# Shaping a Minibinder Interface for a YtzH-like Protein

The target, a YtzH-like protein from Salipaludibacillus: MSIDYHHQLELLNDILENQLDEHYGSHDEFHQLQSLIQSLTQNPDVPLELKQTLAAIEQYAYQHDQEGQHAISPSPELSQWIQAVQSTNQQLK

The starting design, a 70-residue minibinder: SAEEEDRQIEEFIRILEGSIGIYRRRIAALDPGSPAGRKARRIAEVRIARAQRFAALLKELLARRRAARQ

The predicted pose of the binder on its target:
Amino acid sequence: MSIDYHHQLELLNDILENQLDEHYGSHDEFHQLQSLIQSLTQNPDVPLELKQTLAAIEQYAYQHDQEGQHAISPSPELSQWIQAVQSTNQQLK
Amino acid sequence: SAEEEDRQIEEFIRILEGSIGIYRRRIAALDPGSPAGRKARRIAEVRIARAQRFAALLKELLARRRAARQ
């Protein structure tokens, strides 16, 4: 039995929306994003179409964590990632 | 494998509990006197409650899985 990835995507989305709304991301948040995506990547039930988006979000989190860059500017990419994750997560199982 | 699945459950519990801590620290930093601060607090509280419920469910699931293997 695989863990239902929709709950993991829900948490992922919560973190990103909060960063977008507050224009700020903490080190702990970027670390949690990386950990969450690593767990999602190990789940074979996660749609392949989403894995490219997950990889992009992981790179974003890694770079902000490494550079200590806490200020978050709104960007089309961040909004597009949120939309992609939300679209997948709105389907109930 | 059952051991790999349990490890994944443990990792998600750890992530959820870490996120609860992050949300609580953000609430402590918000301005409770502003409408924006009150809205952000309500959003964070909903997310905390949801994360707490999932963590509790996963802990119960993990306990049942481990008991079944003894």
């Amino acid at each position: 039995m695989s863990i239902d990835y929709h709950h993991q995507l829900e948490l992922l989305n919560d973190i990103l929306e909060n960063q977008l709304d507050e224009h700020y991301g903490s080190h702990d948040e970027f670390h949690q994003l990386q950990s969450l995506i690593q767990s999602l990547t190990q789940n074979p039930d996660v749609p392949l179409e989403l894995k490219q988006t997950l990889a992009a979000i992981e790179q974003y989190a890694y770079q902000h964590d490494q550079e200590g860059q806490h200020a978050i500017s709104p960007s089309p990419e961040l909004s597009q990632w949120i939309q992609a994750v939300q679209s997948t997560n709105q389907q109930l199982k | 494998s059952a051991e790999e699945e349990d490890r994944q459950i443990e990792e998600f519990i750890r992530i959820l509990e870490g996120s609860i801590g992050i949300y609580r620290r953000r609430i402590a930093a918000l301005d409770p006197g502003s409408p924006a601060g009150r809205k952000a607090r309500r959003i964070a509280e909903v997310r905390i409650a949801r994360a707490q419920r999932f963590a509790a469910l996963l802990k119960e699931l993990l306990a049942r899985r481990r008991a079944a293997r003894q």

The site is a largely helical surface. Acidic target residues, including Glu10, Asp14, Glu17, Asp21, Glu22, Asp28 and Glu29, lie alongside the target's nonpolar Leu11, Ile15 and Leu36, while an N-terminal loop presents target Met1 and Ile3. The binder lays two helices across this surface, with Phe12, Ile15, Ile22 and Arg26 on its first helix and Arg47, Arg50 and Phe54 on its second.

Every structure and effect reported here rests on computational prediction, not measurement. Each variant is built on and compared with the working design, meaning the best one so far. Target residues are labelled as such, and all others belong to the binder.

## Side chains facing the acidic surface

When Arg47Tyr is introduced on the second helix, the complex with the target is predicted to be weaker. Arg47 rests against target Asp14 and forms salt bridges with target Asp14 and Glu17. Tyrosine has no positive charge to offer these carboxylates, a likely cause of the loss, although the variant cannot be placed reliably on the target.

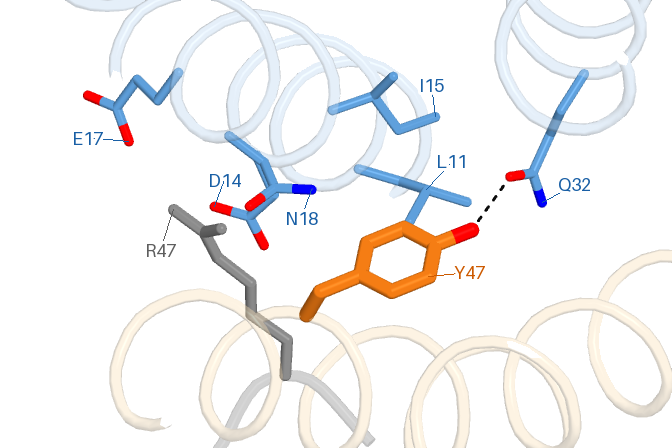
Arg47Tyr near target Asp14, Glu17 and Asn18, with the old side chain in gray, the new one in orange and the target's residues in blue. These views use one predicted model apiece and draw its polar contacts as dashes; the text follows the consensus of the predictions, so the two can differ.

After Ile22Leu on the first helix, the binder is expected to bind more loosely. Ile22 lies against target Asp28 and Glu29. Leucine is the same size but branches farther from the backbone, so shape may matter here; the model is too uncertain to show its contacts.

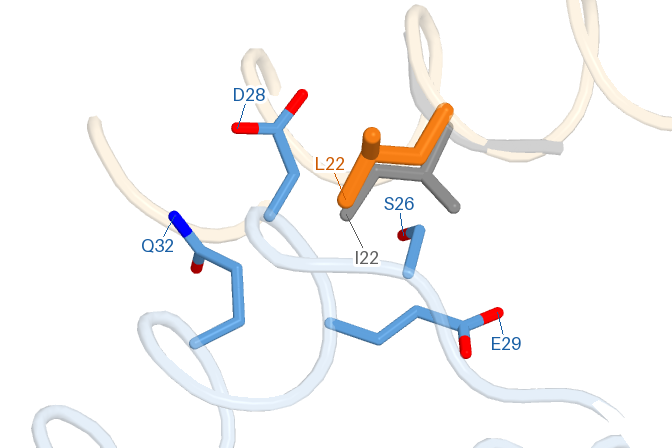
Ile22Leu, with the variant laid onto the earlier design's pose, beside target Asp28, Glu29 and Gln32.

Predicted affinity with Arg26Lys and Arg47Phe is compromised. Arg26 forms salt bridges with target Glu22 and Glu29. Lysine keeps that charge on a shorter side chain, while phenylalanine removes the charge facing target Asp14 and Glu17. No dependable binding arrangement emerges, and the effects of the swaps cannot be separated.

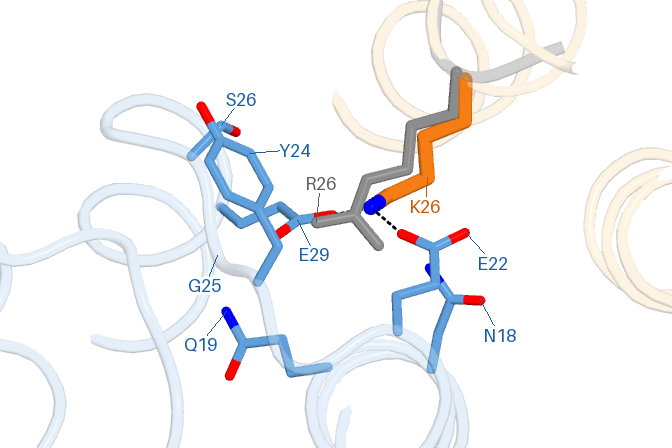
Arg26Lys near target Glu22, Tyr24 and Glu29.

There is reason to expect that Arg50Val makes binding to the target weaker. Arg50 reaches from the second helix to pair with target Glu10 and Asp14. The variant's placement is uncertain, but a short, uncharged valine cannot make such salt bridges. The starting sequence remains the working design.

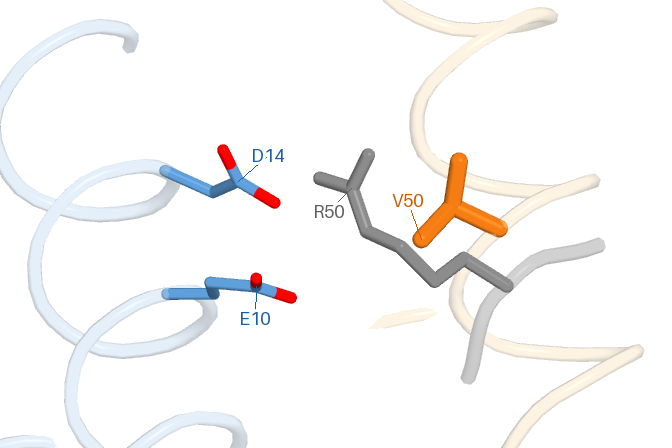
Arg50Val beside target Glu10 and Asp14.

## The middle of the site and the second helix

Introduced into this binder, Tyr23Trp and Ala44Leu are a large improvement for predicted binding. Tyr23, on the first helix, only grazes target Leu11 and Asp14, whereas Trp23 settles against target Leu11, Asp14 and Ile15. On the second helix, Ala44 has no stable contact, and Leu44 just reaches target Asn18. Nearby, Arg47 trades its salt bridge with target Asp14 for one with target Asp21, and gains packing and a hydrogen bond with target Asn18.

The broader indole ring plausibly covers nonpolar surface that tyrosine leaves exposed, but neither swap is tested alone. Both pass into the working design.

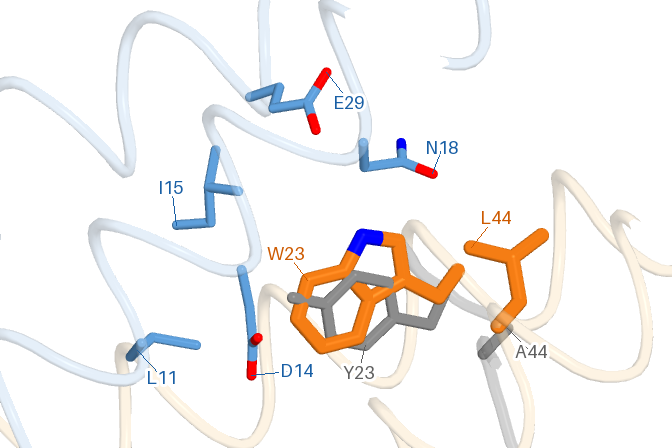
Tyr23Trp and Ala44Leu with target Leu11, Asp14, Ile15 and Asn18.

When Val46Lys and Arg47Leu are introduced, the modelled complex is weaker. Position 46 has no lasting contact with either side chain. Leu47 still lies against target Asp14 and Asn18, but gives up the salt bridges to target Glu17 and Asp21 and the hydrogen bond to target Asn18. Although Lys39 now pairs with target Asp21, packing alone at position 47 appears a poor substitute for arginine's polar contacts.

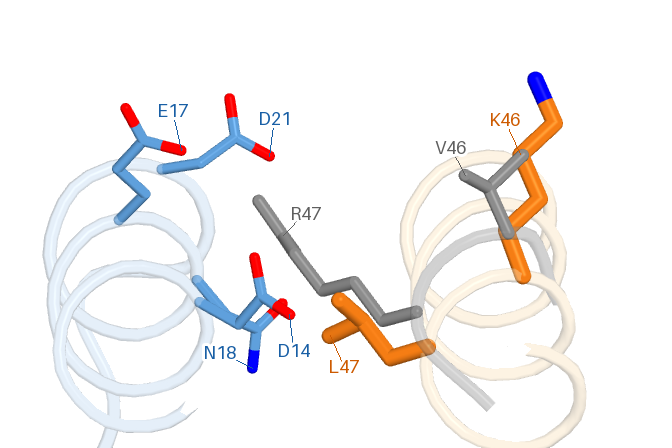
Arg47Leu and Val46Lys with target Asp14, Glu17, Asn18 and Asp21.

After Gln8His and Arg50His, the binder is predicted to bind more loosely. On the first helix, Gln8 packs against target Ile3, which His8 only brushes. His50 loses the salt bridges to target Glu10 and Asp14 and scarcely reaches the latter. Histidine is shorter than arginine and mostly uncharged at neutral pH, which may account for part of the decline.

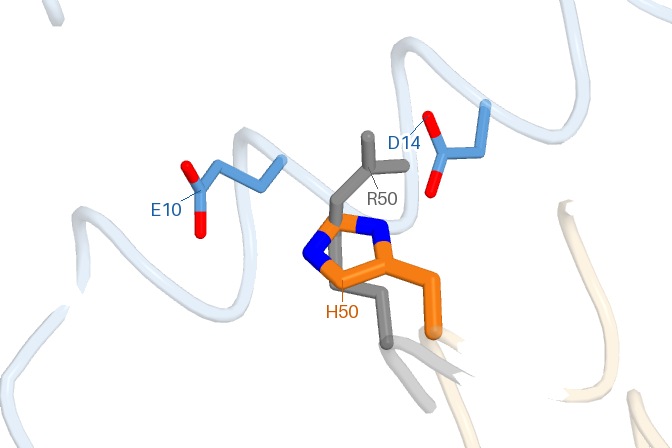
Arg50His beside target Glu10 and Asp14.

Computed affinity with Glu11Ala and Arg50Leu is severely compromised. Glu11, on the first helix, makes only glancing contact with target Ser35, while leucine at position 50 removes the charge serving target Glu10 and Asp14. The result agrees with Arg50Val, but the variant has no trustworthy bound structure, and Glu11Ala may also contribute.

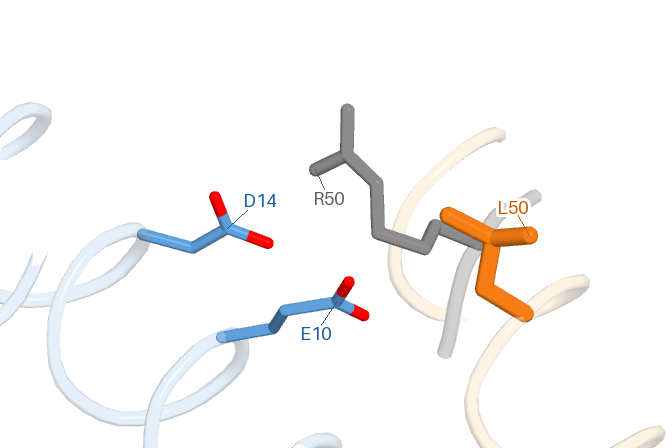
Arg50Leu beside target Glu10 and Asp14.

## The margins of the interface

There is reason to expect that Ala40Leu weakens binding. On the second helix, Ala40 lightly touches target Glu22, and leucine packs against it more fully. Elsewhere, however, Trp23 loses its packing with target Leu11, Arg25 its salt bridge with target Asp28, and Leu61 its contact with target Met1. Added bulk here may unsettle the fit of the rest of the binder.

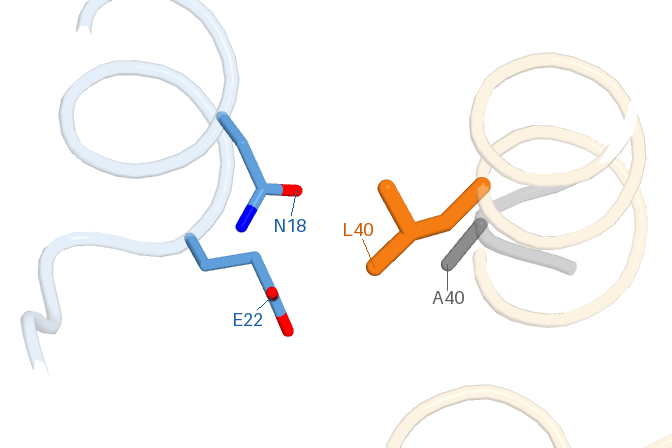
Ala40Leu near target Asn18 and Glu22.

Introduced together, Gly18Tyr and Arg65Ile are a major setback for predicted binding. Gly18, on the first helix, hardly meets target Gln32; Tyr18 packs against target Asp28 and Gln32 and hydrogen-bonds to the former. Ile65 loses the faint contact that Arg65 makes with target Met1, and Trp23 no longer rests on target Ile15. The tyrosine may gain its contacts at the expense of central packing, though its effect is not isolated.

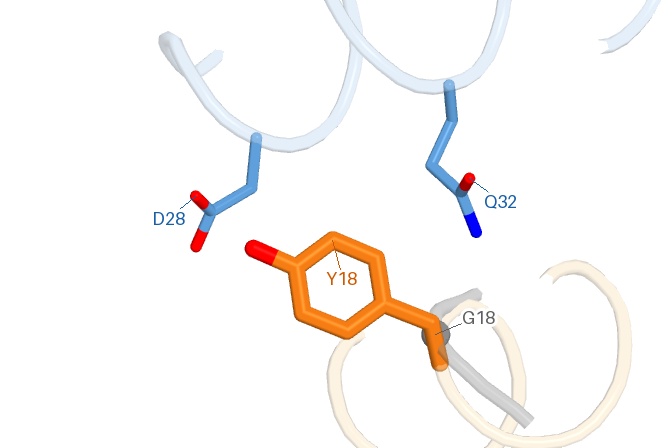
Gly18Tyr beside target Asp28 and Gln32.

## The target's N-terminal loop and the salt bridges

When Glu5Asp and Arg50Glu are introduced, the predicted complex is much weaker. Glu5, early in the first helix, lies against target Met1 and hydrogen-bonds to its backbone; the shorter Asp5 only skims target Met1 and Ser2. Glu50 replaces arginine's salt bridges with a negative charge close to target Asp14. Repulsion and lost reach could both contribute.

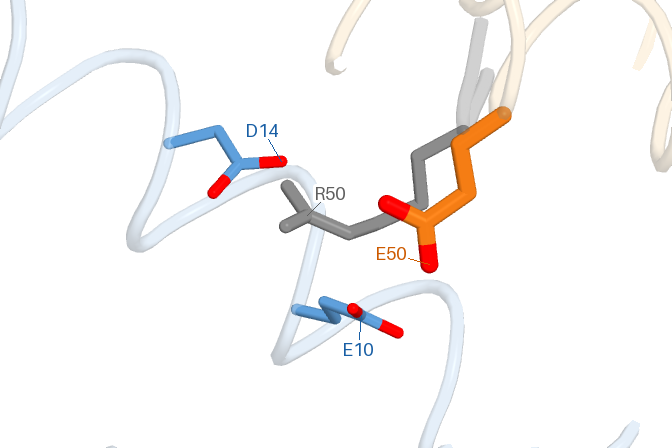
Arg50Glu beside target Glu10 and Asp14.

After Ile9Phe and Arg25His, both on the first helix, looser binding is expected. Phe9 packs against target Ile3 as isoleucine does, so the larger ring finds no new partner. His25 loses arginine's salt bridge to target Asp28. Arg50 also stops pairing with target Glu10, and Leu61 leaves target Met1, so the cost cannot be traced to a single contact.

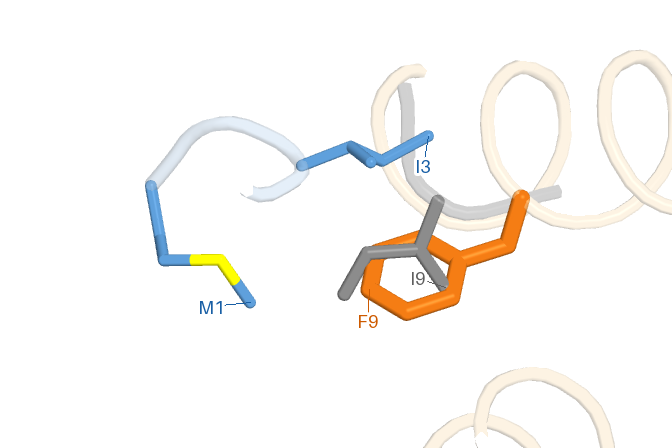
Ile9Phe near target Met1 and Ile3.

Predicted affinity with Arg26Tyr and Arg50Lys is essentially unaltered. In the working design, Arg26 makes only slight contact with target Glu22. Tyr26 lies against target Asn18, Glu22 and Tyr24 and hydrogen-bonds to target Glu29, while Lys50 preserves the salt bridges to target Glu10 and Asp14. This suggests that a long, positive side chain is what position 50 needs, although a gain from one swap could mask a loss from the other. Neither is carried forward.

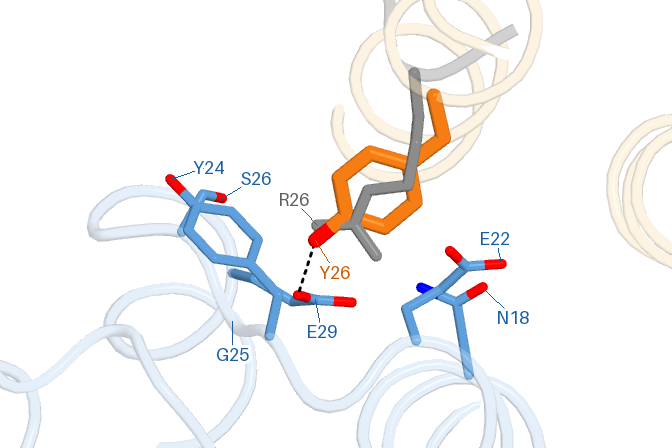
Arg26Tyr among target Asn18, Glu22, Tyr24 and Glu29.

There is reason to expect that Gln8His with Arg50Tyr makes binding weaker. His8 exchanges packing against target Ile3 for a marginal contact with target Asp4. Tyr50 hydrogen-bonds to target His7 and Glu10 but forms no salt bridge, and Glu5 loses its hydrogen bond to the backbone of target Met1. Neutral hydrogen bonds may not replace charge pairing at position 50, though His8 could share the cost.

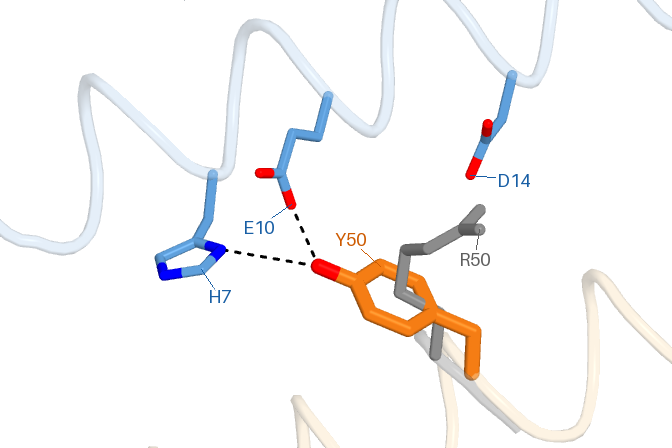
Arg50Tyr with target His7, Glu10 and Asp14.

## Packing along the target's helices

Introduced into the working design, Ile22Phe and Arg47Met are a large setback for modelled binding. Phe22 keeps isoleucine's contact with target Asp28 but not with target Glu29. Met47 lies against target Asp14, Ile15 and Asn18 without arginine's salt bridges or hydrogen bond. The binder shifts on the site, separating Ile9 from target Ile3 and Phe12 from target His7. Both positions are sensitive to single swaps, so either could be responsible.

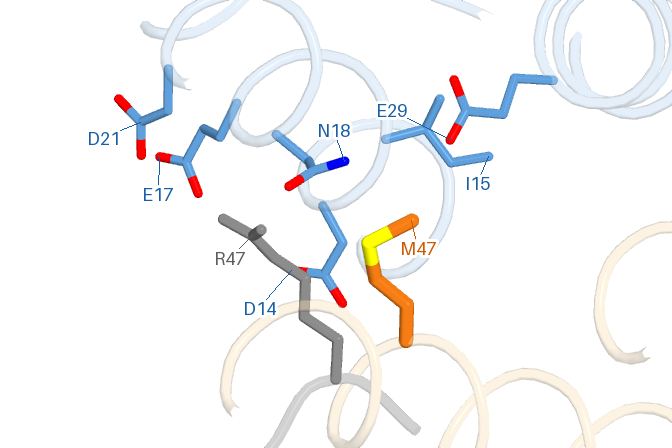
Arg47Met among target Asp14, Ile15, Glu17, Asn18 and Asp21.

When Phe54Ile is introduced on the second helix, the complex is predicted to be much tighter. Old and new side chains alike pack against target His7. The binder's Ile15 gains contact with target Gln32, while Arg25 loses its salt bridge to target Asp28, and Glu5 and Arg47 lose their hydrogen bonds to target Met1 and Asn18, respectively.

These contacts do not explain the gain, though a smaller nonpolar side chain may let the helices seat more comfortably. Ile54 joins the working design.

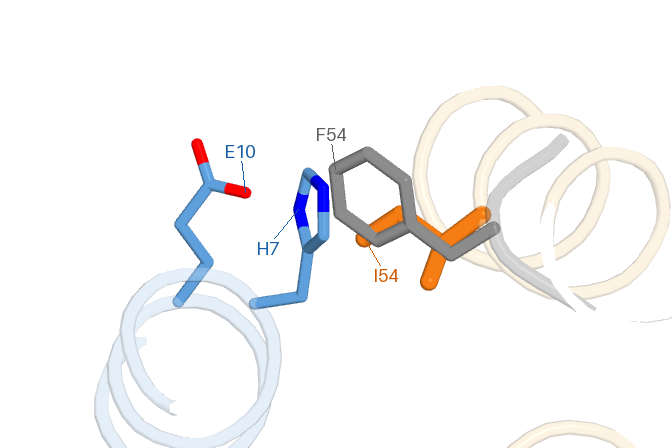
Phe54Ile beside target His7 and Glu10.

## The polar network around target Glu29

After Gly18Ala and Ser19Gln on the first helix, the binder is expected to bind more tightly. Ala18, like glycine, only grazes target Gln32. Ser19 hydrogen-bonds to that same residue; the longer Gln19 keeps this bond, adds one to target Glu29 and packs against target Ile15. Trp23 also gains a hydrogen bond to target Glu29, and Arg26 comes to rest on target Tyr24.

Glutamine's reach and alanine's greater preference for a helix are both plausible contributors. The working design takes both swaps.

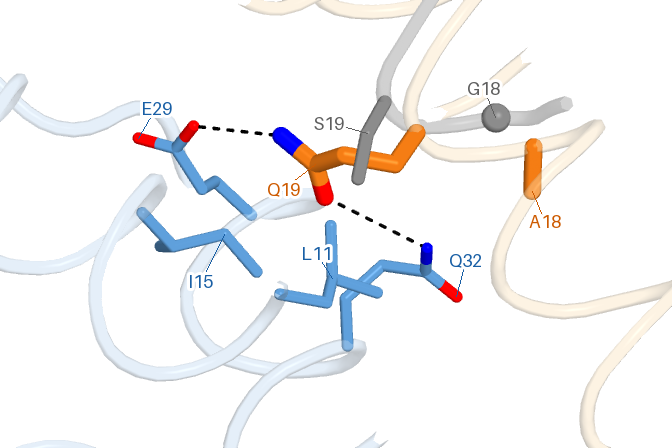
Ser19Gln and Gly18Ala with target Leu11, Ile15, Glu29 and Gln32.

Modelled affinity with Gln19Asn and Ala40Tyr is badly compromised. Asparagine, one methylene shorter, retains the hydrogen bond to target Gln32 but loses the contacts with target Glu29 and Ile15. Where Ala40 simply rests on target Glu22, Tyr40 packs against target Asp21 and Glu22 and hydrogen-bonds to target Asn18 and Glu22. Meanwhile, the binder's Ile15 loses its backbone hydrogen bond to target Gln32 and its packing with target Ser35. Too little reach at position 19, too much bulk at position 40, or both could explain the result.

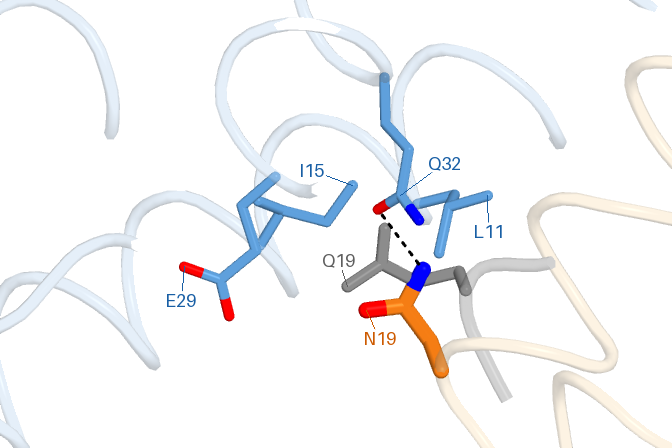
Gln19Asn near target Ile15, Glu29 and Gln32.

There is reason to expect that Arg26Lys with Leu44Phe weakens binding. Lys26 keeps the salt bridge to target Glu22 and adds one to target Glu29, but lacks arginine's packing against target Tyr24. Leu44 sits against target Asn18 in the working design, whereas Phe44 only brushes target Asn18 and Glu22. Gln19 and Trp23 lose their hydrogen bonds to target Glu29, perhaps because lysine competes for that carboxylate, though the poorer fit at position 44 may matter too. Neither swap is kept.

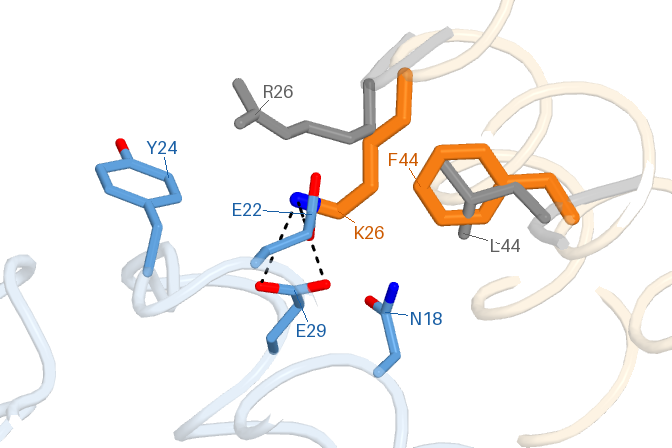
Arg26Lys and Leu44Phe with target Asn18, Glu22, Tyr24 and Glu29.

## The interface as a whole

The best design of the series carries Gly18Ala, Ser19Gln, Tyr23Trp, Ala44Leu and Phe54Ile, and its predicted binding is far better than that of the start.

Its sequence is: SAEEEDRQIEEFIRILEAQIGIWRRRIAALDPGSPAGRKARRILEVRIARAQRIAALLKELLARRRAARQ

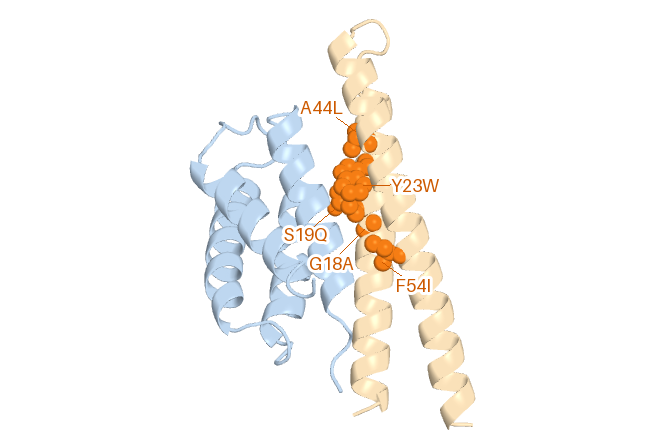
The whole final complex, with the target in pale blue, the binder in pale orange and the side chains that differ from the start as orange spheres.

Against this target, the predictions favor long, positive side chains on the second helix. In the final model, Arg47 pairs with target Asp14, Glu17 and Asp21, and Arg50 with target Asp14. Every variant that removes either charge fares worse, while lysine appears tolerable at position 50. On the first helix, Arg26 combines a salt bridge to target Glu22 with packing against target Tyr24.

In the middle of the site, the favored side chains both pack and hydrogen-bond: Trp23 and Gln19 each lie against target Ile15 and bond to target Glu29, although each arrives with a companion swap, Leu44 and Ala18 respectively. Phe12 and Leu16 cover target Leu11, and Glu5, Gln8 and Ile9 hold the target's N-terminal loop. Isoleucine is preferred to leucine at position 22 and, by a wide margin, to phenylalanine at position 54.

The predictions argue against neutral side chains at positions 47 and 50 and against an acid facing target Asp14. They also disfavor bulk at position 40 and, on the evidence of paired swaps only, aromatic rings at positions 18 and 44 or a shortened side chain at position 19. A new local contact is favored only when the rest of the interface can accommodate it.